A tryptophan in a loop marks the edge of the binding site on the quinol monooxygenase YgiN from Planctomycetota, next to a helical surface of mixed charged and nonpolar residues. All structures here are computed, as is every verdict on whether a change strengthens, weakens or maintains binding; nothing is measured.

Target sequence: MPRLAHQVFFKLKNRDEASVTKLLDACEEYLTNHEGTVDFAVGQREPRYDRPVNADYDVALHVVFSDQAAHDKYQVAERHLKFIEQQKDNWDSVQVFDTNLRD

Starting minibinder, 87 residues: GPSPFSPEQEAELEEVYQEGGIIAWRRFKEEGISEEEIRENAFEFFRDAFYEALKGFPLRPSPAVEERVRQYRDLAEKFATAYLILR

Here is the predicted structure of the unmutated complex.
Amino acid sequence: MPRLAHQVFFKLKNRDEASVTKLLDACEEYLTNHEGTVDFAVGQREPRYDRPVNADYDVALHVVFSDQAAHDKYQVAERHLKFIEQQKDNWDSVQVFDTNLRD
Amino acid sequence: GPSPFSPEQEAELEEVYQEGGIIAWRRFKEEGISEEEIRENAFEFFRDAFYEALKGFPLRPSPAVEERVRQYRDLAEKFATAYLILR
């Protein structure tokens, strides 16, 4: 089964530094240490650009799972549900990209 | 009050819950169930998925199992909300 890269781009309603930090901290608290996680990274959008790049987000989450089954368990995990309940009210939009990785 | 289930049965019920969540999530994606239907029927979709998952475990349906399933109603609503945000 291929590894699955789960990438999520959050655009916030309130976009100030404190709100960005709050989301980053919550991602680290609730979305790390799930069974089958191969890689985890979260960060703020790089604001410097002079070429056409997508800038319609504030925070990006990158999680690689060992397979689709690990991602499925993550999706239904209580910590994941708590993360969403706690943070969703400040999300203007959420874009999710799930990709089967080549070896 | 004290659980009508043994510790082993409690562990099984926890696994059934997790497998049921996976079944329900997959069904929402694969069957094209509308947002309105998911919101209106979140518990019923979760309950159906729970009993489908239960078939893979030694624990049998019973009034005690059904009472445990009813206790998941609030969690099923949160599950549906999570799906609708992340779909």

From the binder's first helix, Ile22 rests against target Asp72, Lys73 and Val76, and Trp25 against Gln75. From its third helix, Lys78 forms a salt bridge with target Glu85, Phe79 meets Val76, Thr81 meets Lys88, Ile85 meets Lys88 and the loop's Trp91, and Leu86 meets Ile84. All changes are made in the binder.

Leu75 to Met, in the third helix, is predicted to be tolerated, with no gain. Leucine only grazes target Leu81, while the longer methionine settles against it. The closer contact makes no evident difference, and the starting design remains the running best.

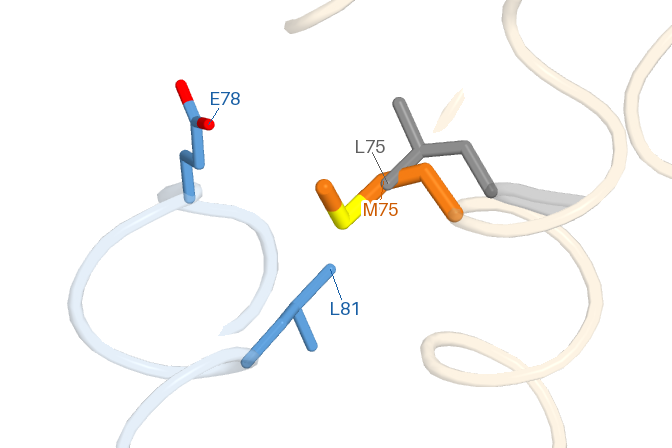
Leu75 to Met beside target Glu78 and Leu81, with the old side chain in gray, the new one in orange and target residues in blue. These views use one predicted model apiece and draw its polar contacts as dashes; only those that persist from model to model count as bonds in the text.

Tyr17 to Lys, in the first helix, is expected to help. Tyrosine makes only glancing contact with target Val76 and Leu81, whereas lysine forms a salt bridge with target Glu78. A positive charge probably makes better use of this spot than a loosely placed ring. This candidate becomes the running best.

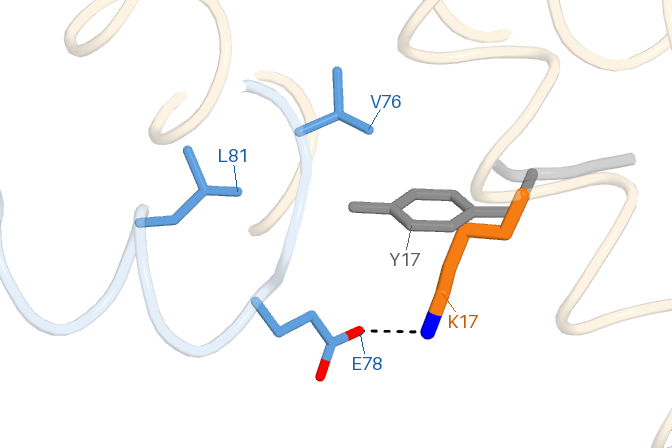
Tyr17 to Lys, with target Val76, Glu78 and Leu81.

With Phe79 to Val in the third helix, the design is more likely to bind, by the model. The ring lies against target Val76 and Leu81, which valine merely brushes. Binder Leu86 now reaches target Val96, while binder Ile22 and Lys78 lose their packing with Val76 and Glu85 respectively. The smaller side chain may let the helix seat differently. Val79 is carried forward.

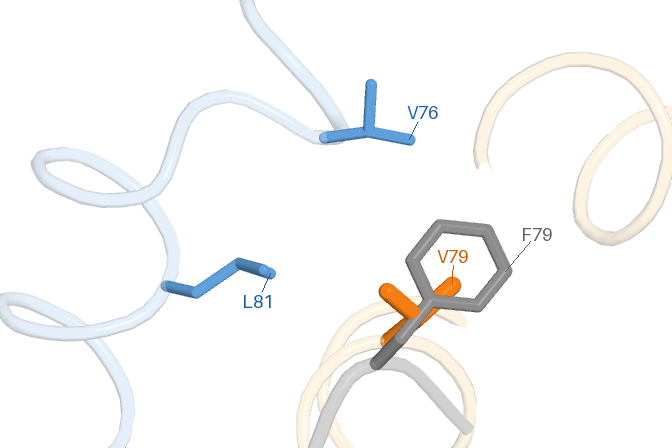
Phe79 to Val, with target Val76 and Leu81.

Ala82 to Lys, one turn further along, is predicted to be severely damaging. Alanine sits just within reach of target Leu81 and Ile84. With lysine, the binder cannot be placed reliably, so there are no new contacts to read. A long, charged side chain plausibly fits poorly beside these nonpolar residues, and Ala82 stays.

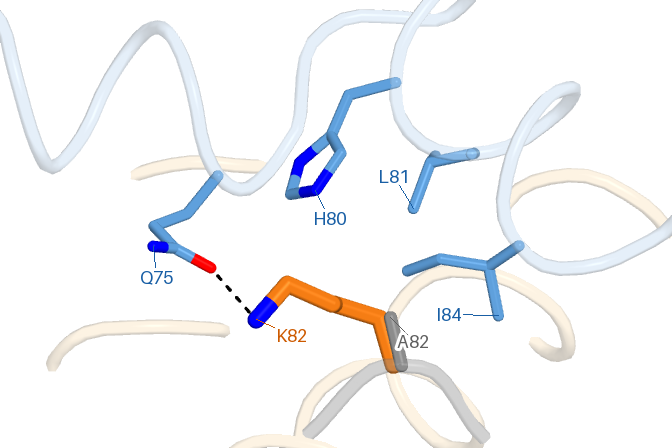
Ala82 to Lys, with target Gln75, His80, Leu81 and Ile84.

Pairing Leu75 to Val with Ala82 to Met, both in the third helix, brings a predicted loss. Valine gives up leucine's faint contact with target Glu78 and Leu81. Methionine presses against target Gln75, Leu81 and Ile84, and binder Ile22 and Trp25 gain contacts too. Either the shortening at 75 or the bulk at 82 could be responsible, and neither change is kept.

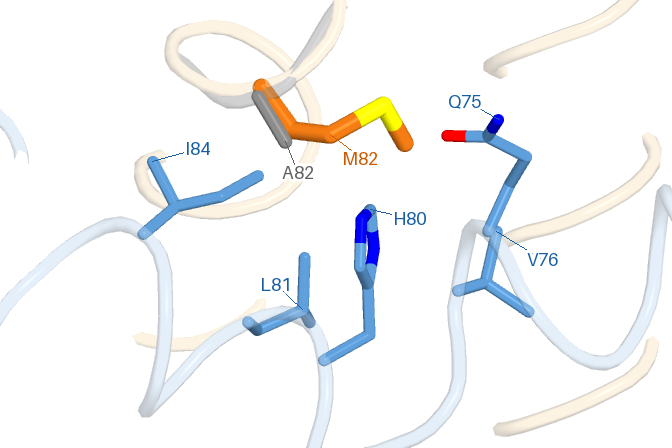
Ala82 to Met, with target Gln75, Val76, His80, Leu81 and Ile84.

Ala82 to Ile, made alone, is expected to hurt badly. Isoleucine engages target Leu81 and Ile84 more fully than alanine, and binder Trp25 gains a hydrogen bond to target Asp72. However, binder Lys17 loses its salt bridge, and binder Thr81 and Leu86 come away from Lys88 and Ile84. The branched side chain seems to wedge the interface out of position, so the running best stands.

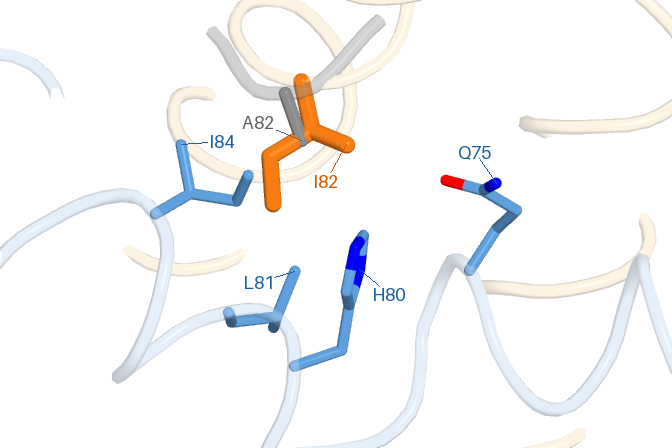
Ala82 to Ile, with target Gln75, His80, Leu81 and Ile84.

A candidate combining Ile38 to Leu in the second helix with Val79 to Phe in the third shows a large predicted loss. Position 38 has no lasting target contact with either residue. Phenylalanine regains its hold on target Val76 and Leu81, and the earlier packing of binder Ile22 and Lys78 returns. The previous comparison at 79 makes the ring a likely cause, though Leu38 may add a cost within the binder. Both changes are dropped.

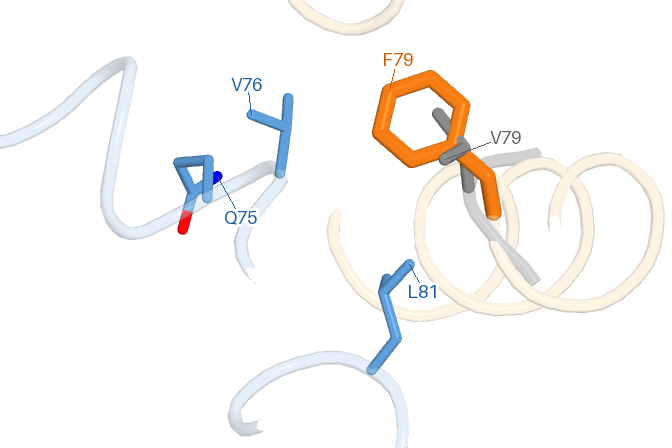
Val79 to Phe, with target Gln75, Val76 and Leu81.

Ala82 to Glu leaves the design far less likely to bind, by the model. Glutamate extends to target Gln75, His80 and Leu81 and forms a hydrogen bond with His80, while binder Val79 closes on Leu81. That bond probably cannot repay the cost of fitting a charged group into a tight, largely nonpolar space. Alanine is retained.

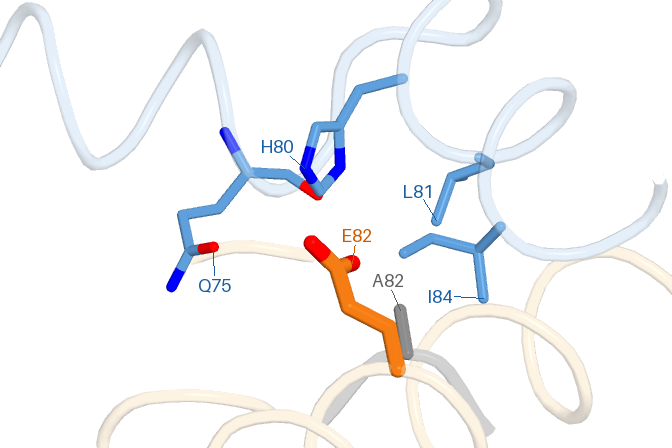
Ala82 to Glu, with target Gln75, His80, Leu81 and Ile84.

Lys55 to Pro, in the second helix, is predicted to be neutral. Neither residue keeps contact with the target. Proline often disrupts helices, but no penalty is apparent here, and the running best is unchanged.

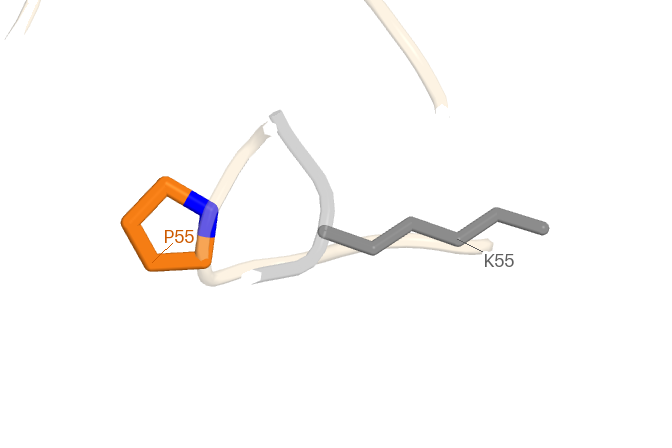
Lys55 to Pro, with no target residue close enough to be drawn.

Trp25 to Met, in the first helix, is expected neither to help nor to hurt. Methionine keeps the contact with target Gln75 and adds Val76, which binder Ile22 also regains. A flexible nonpolar chain apparently substitutes for the large ring, but without an advantage it is not adopted here.

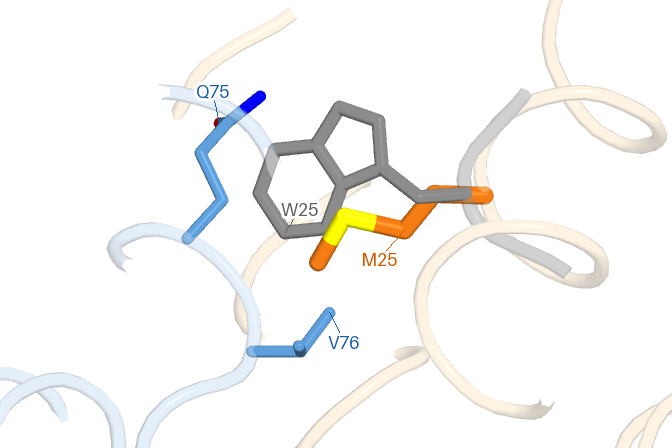
Trp25 to Met, with target Gln75 and Val76.

Gln18 to Trp, also in the first helix, leaves predicted binding about level. Glutamine lies against target Lys73, whereas tryptophan leans on Glu78. Binder Lys17 loses its salt bridge to that glutamate, and binder Trp25 picks up target Asp72. The gains and losses may cancel, and Gln18 stays.

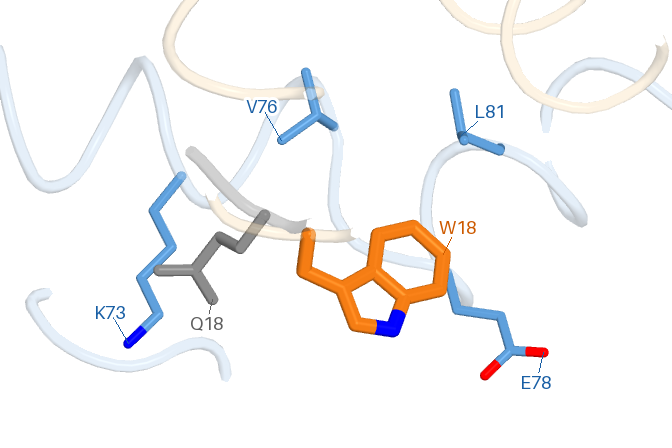
Gln18 to Trp, with target Lys73, Val76, Glu78 and Leu81.

Further along that helix, Lys29 to Thr brings neither a predicted gain nor a loss. Lysine only skims target Gln68, and threonine has no consistent partner on the target. So marginal a contact appears dispensable, and the running best is kept.

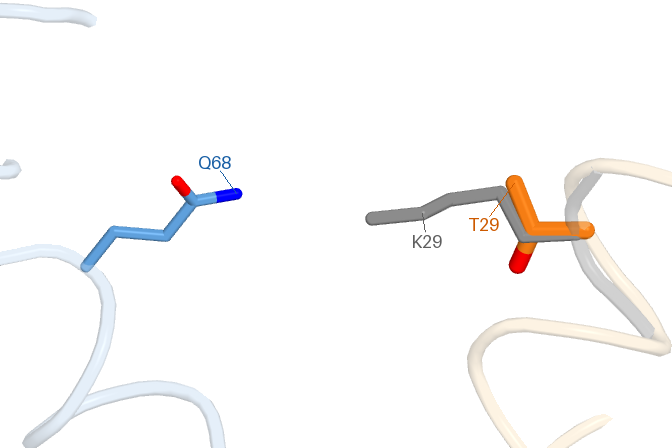
Lys29 to Thr, with target Gln68.

Ile22 to Trp, in the first helix, is predicted to be highly damaging. Tryptophan preserves isoleucine's contacts with target Asp72 and Lys73 and adds Val76, against which binder Val79 also settles. The contacts do not explain the loss, though the ring may be too bulky to sit comfortably. Ile22 remains.

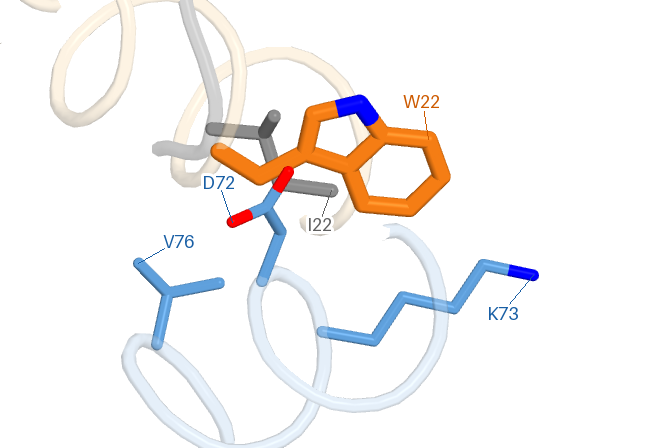
Ile22 to Trp, with target Asp72, Lys73 and Val76.

Together, Trp25 to Met and Leu75 to Tyr give a predicted gain. Methionine again spans target Gln75 and Val76, and binder Ile22 recovers Val76. Tyrosine lies firmly against target Glu78 and Leu81, which leucine scarcely reaches, and forms a hydrogen bond to the backbone of Val76. Since Met25 alone is neutral, the gain probably comes from the reach and hydroxyl of Tyr75, perhaps with help from the pairing. Both enter the running best.

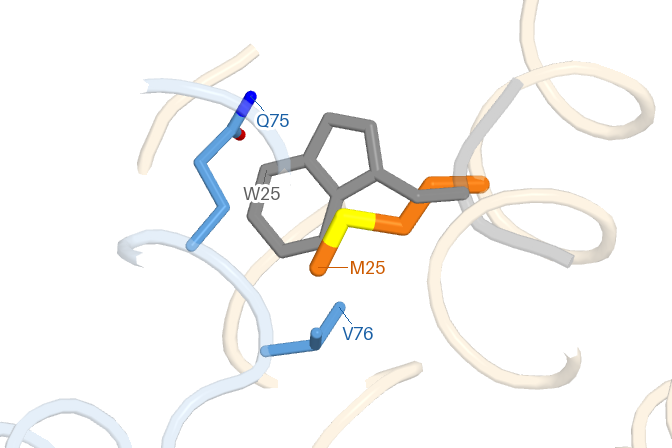
Trp25 to Met, with target Gln75 and Val76.

With Gln18 to Tyr, the design is about as likely to bind as before, by the model. Glutamine now only brushes target Lys73 and Val76, while tyrosine rests on Glu78 and forms a hydrogen bond with it. That bond may do little more than replace one to water, and the change is not kept.

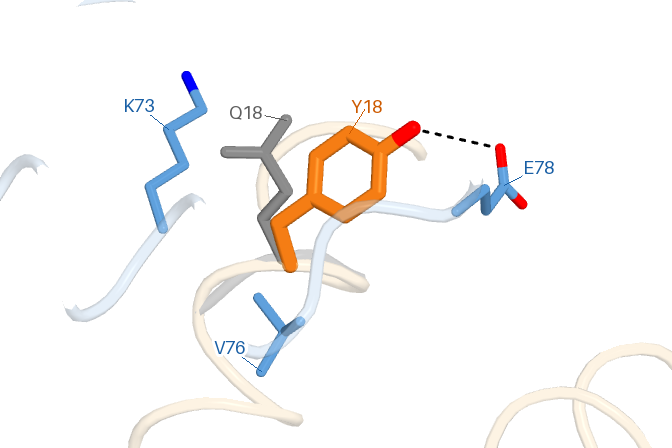
Gln18 to Tyr, with target Lys73, Val76 and Glu78.

Leu86 to Phe, near the end of the third helix, is predicted to be advantageous. Leucine contacts target Ile84 and Val96. Phenylalanine keeps these and extends to Val8, Phe10 and Val94 on the target's strands and to Trp91 in the loop, while binder Ile85 also gains Val94. The ring appears to fill a hydrophobic, partly aromatic pocket that leucine only enters. This candidate becomes the running best.

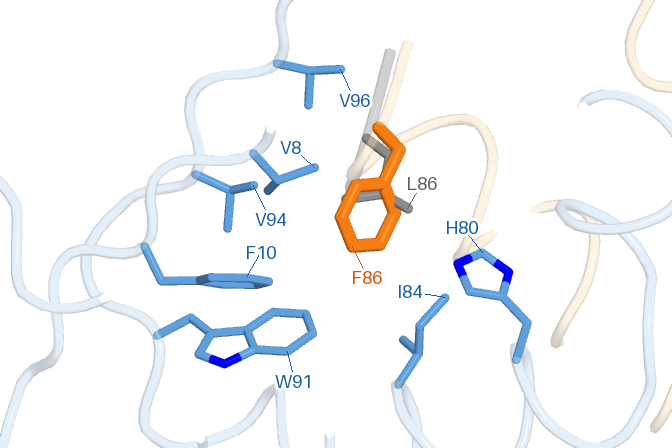
Leu86 to Phe, with target Val8, Phe10, Ile84, Trp91, Val94 and Val96.

Lys17 to Trp, in the first helix, is expected to hurt a great deal. Tryptophan still lies against target Glu78 but cannot form lysine's salt bridge. With tyrosine also faring worse here, charge seems to matter more than aromatic surface. Lys17 is retained.

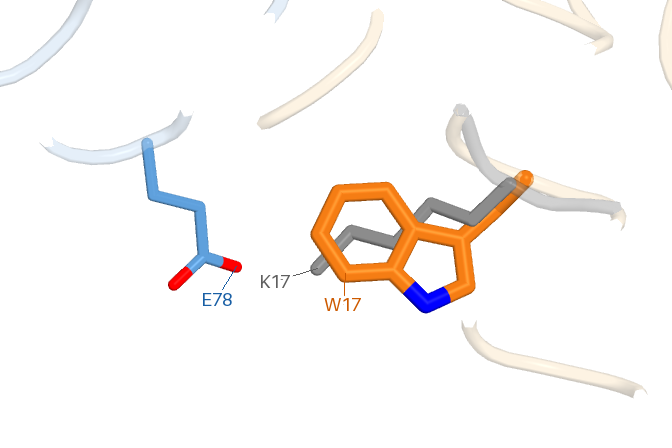
Lys17 to Trp, with target Glu78.

Lys78 to Arg with Phe86 to Leu, both in the third helix, makes binding less likely, by the model. Arginine keeps lysine's contact with target Leu81 and its salt bridge to Glu85, and adds a bridge to Glu78. Leucine retreats to target Ile84 and Val96, and binder Ile85 loses Val94. Given the earlier comparison at 86, the emptier pocket is the likely cost, while arginine's own effect is unresolved. Neither change is carried forward.

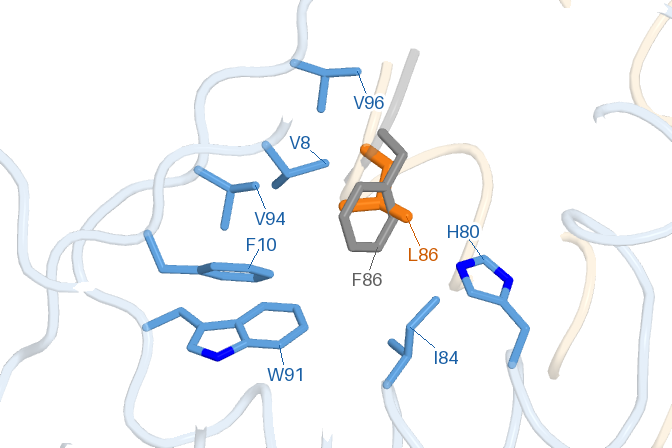
Phe86 to Leu, with target Val8, Phe10, Ile84, Trp91, Val94 and Val96.

Ile22 to Trp, now alongside Met25, Tyr75 and Phe86, produces a large predicted loss. Isoleucine nestles among target Asp72, Lys73 and Val76. Tryptophan holds only Asp72, although it adds a hydrogen bond there. The same outcome in both backgrounds suggests that the spot suits a compact side chain, and the running best stands.

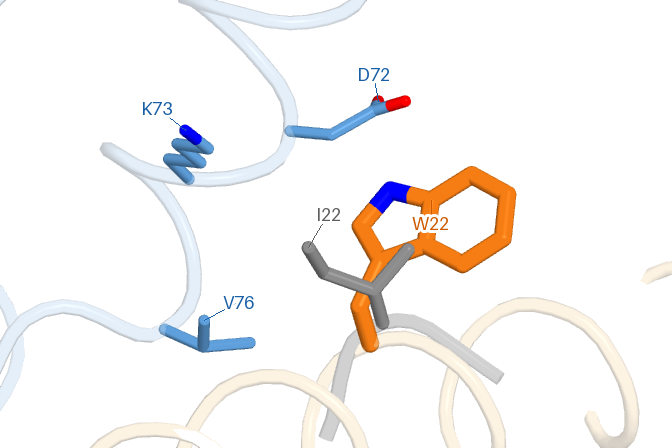
Ile22 to Trp, with target Asp72, Lys73 and Val76.

The best design overall carries Tyr17 to Lys, Trp25 to Met, Leu75 to Tyr, Phe79 to Val and Leu86 to Phe. By the model it is far more likely to bind than the start, and its interface is predicted with confidence.

Final sequence: GPSPFSPEQEAELEEVKQEGGIIAMRRFKEEGISEEEIRENAFEFFRDAFYEALKGFPLRPSPAVEERVRQYRDYAEKVATAYLIFR

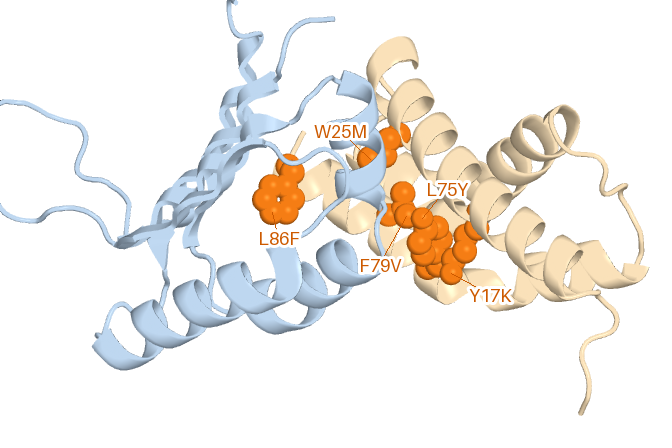
The whole final complex, with the target in pale blue, the binder in pale orange and side chains that differ from the start as orange spheres.

Against this target, the predictions favor an interface carried by the binder's first and third helices. On the first, they favor a positive charge at 17 facing target Glu78, a compact nonpolar residue at 22, and methionine or tryptophan at 25 over target Gln75. On the third, they favor tyrosine at 75 (tested only with Met25) reaching the backbone of target Val76, small residues at 79 and 82, and phenylalanine at 86 in the pocket beside target Phe10 and Trp91. Binder Lys78, Thr81 and Ile85 complete the modelled interface along target Glu85, Lys88 and Trp91, though none is varied alone.

The predictions disfavor aromatic rings at 17 and 79, tryptophan at 22 and larger replacements for alanine at 82, and they are indifferent to the changes tried at 18, 29 and 55. Extra bulk is expected to help where the target seems to have room, as at 86, and to hurt where the helices already appear close, even when it adds contacts.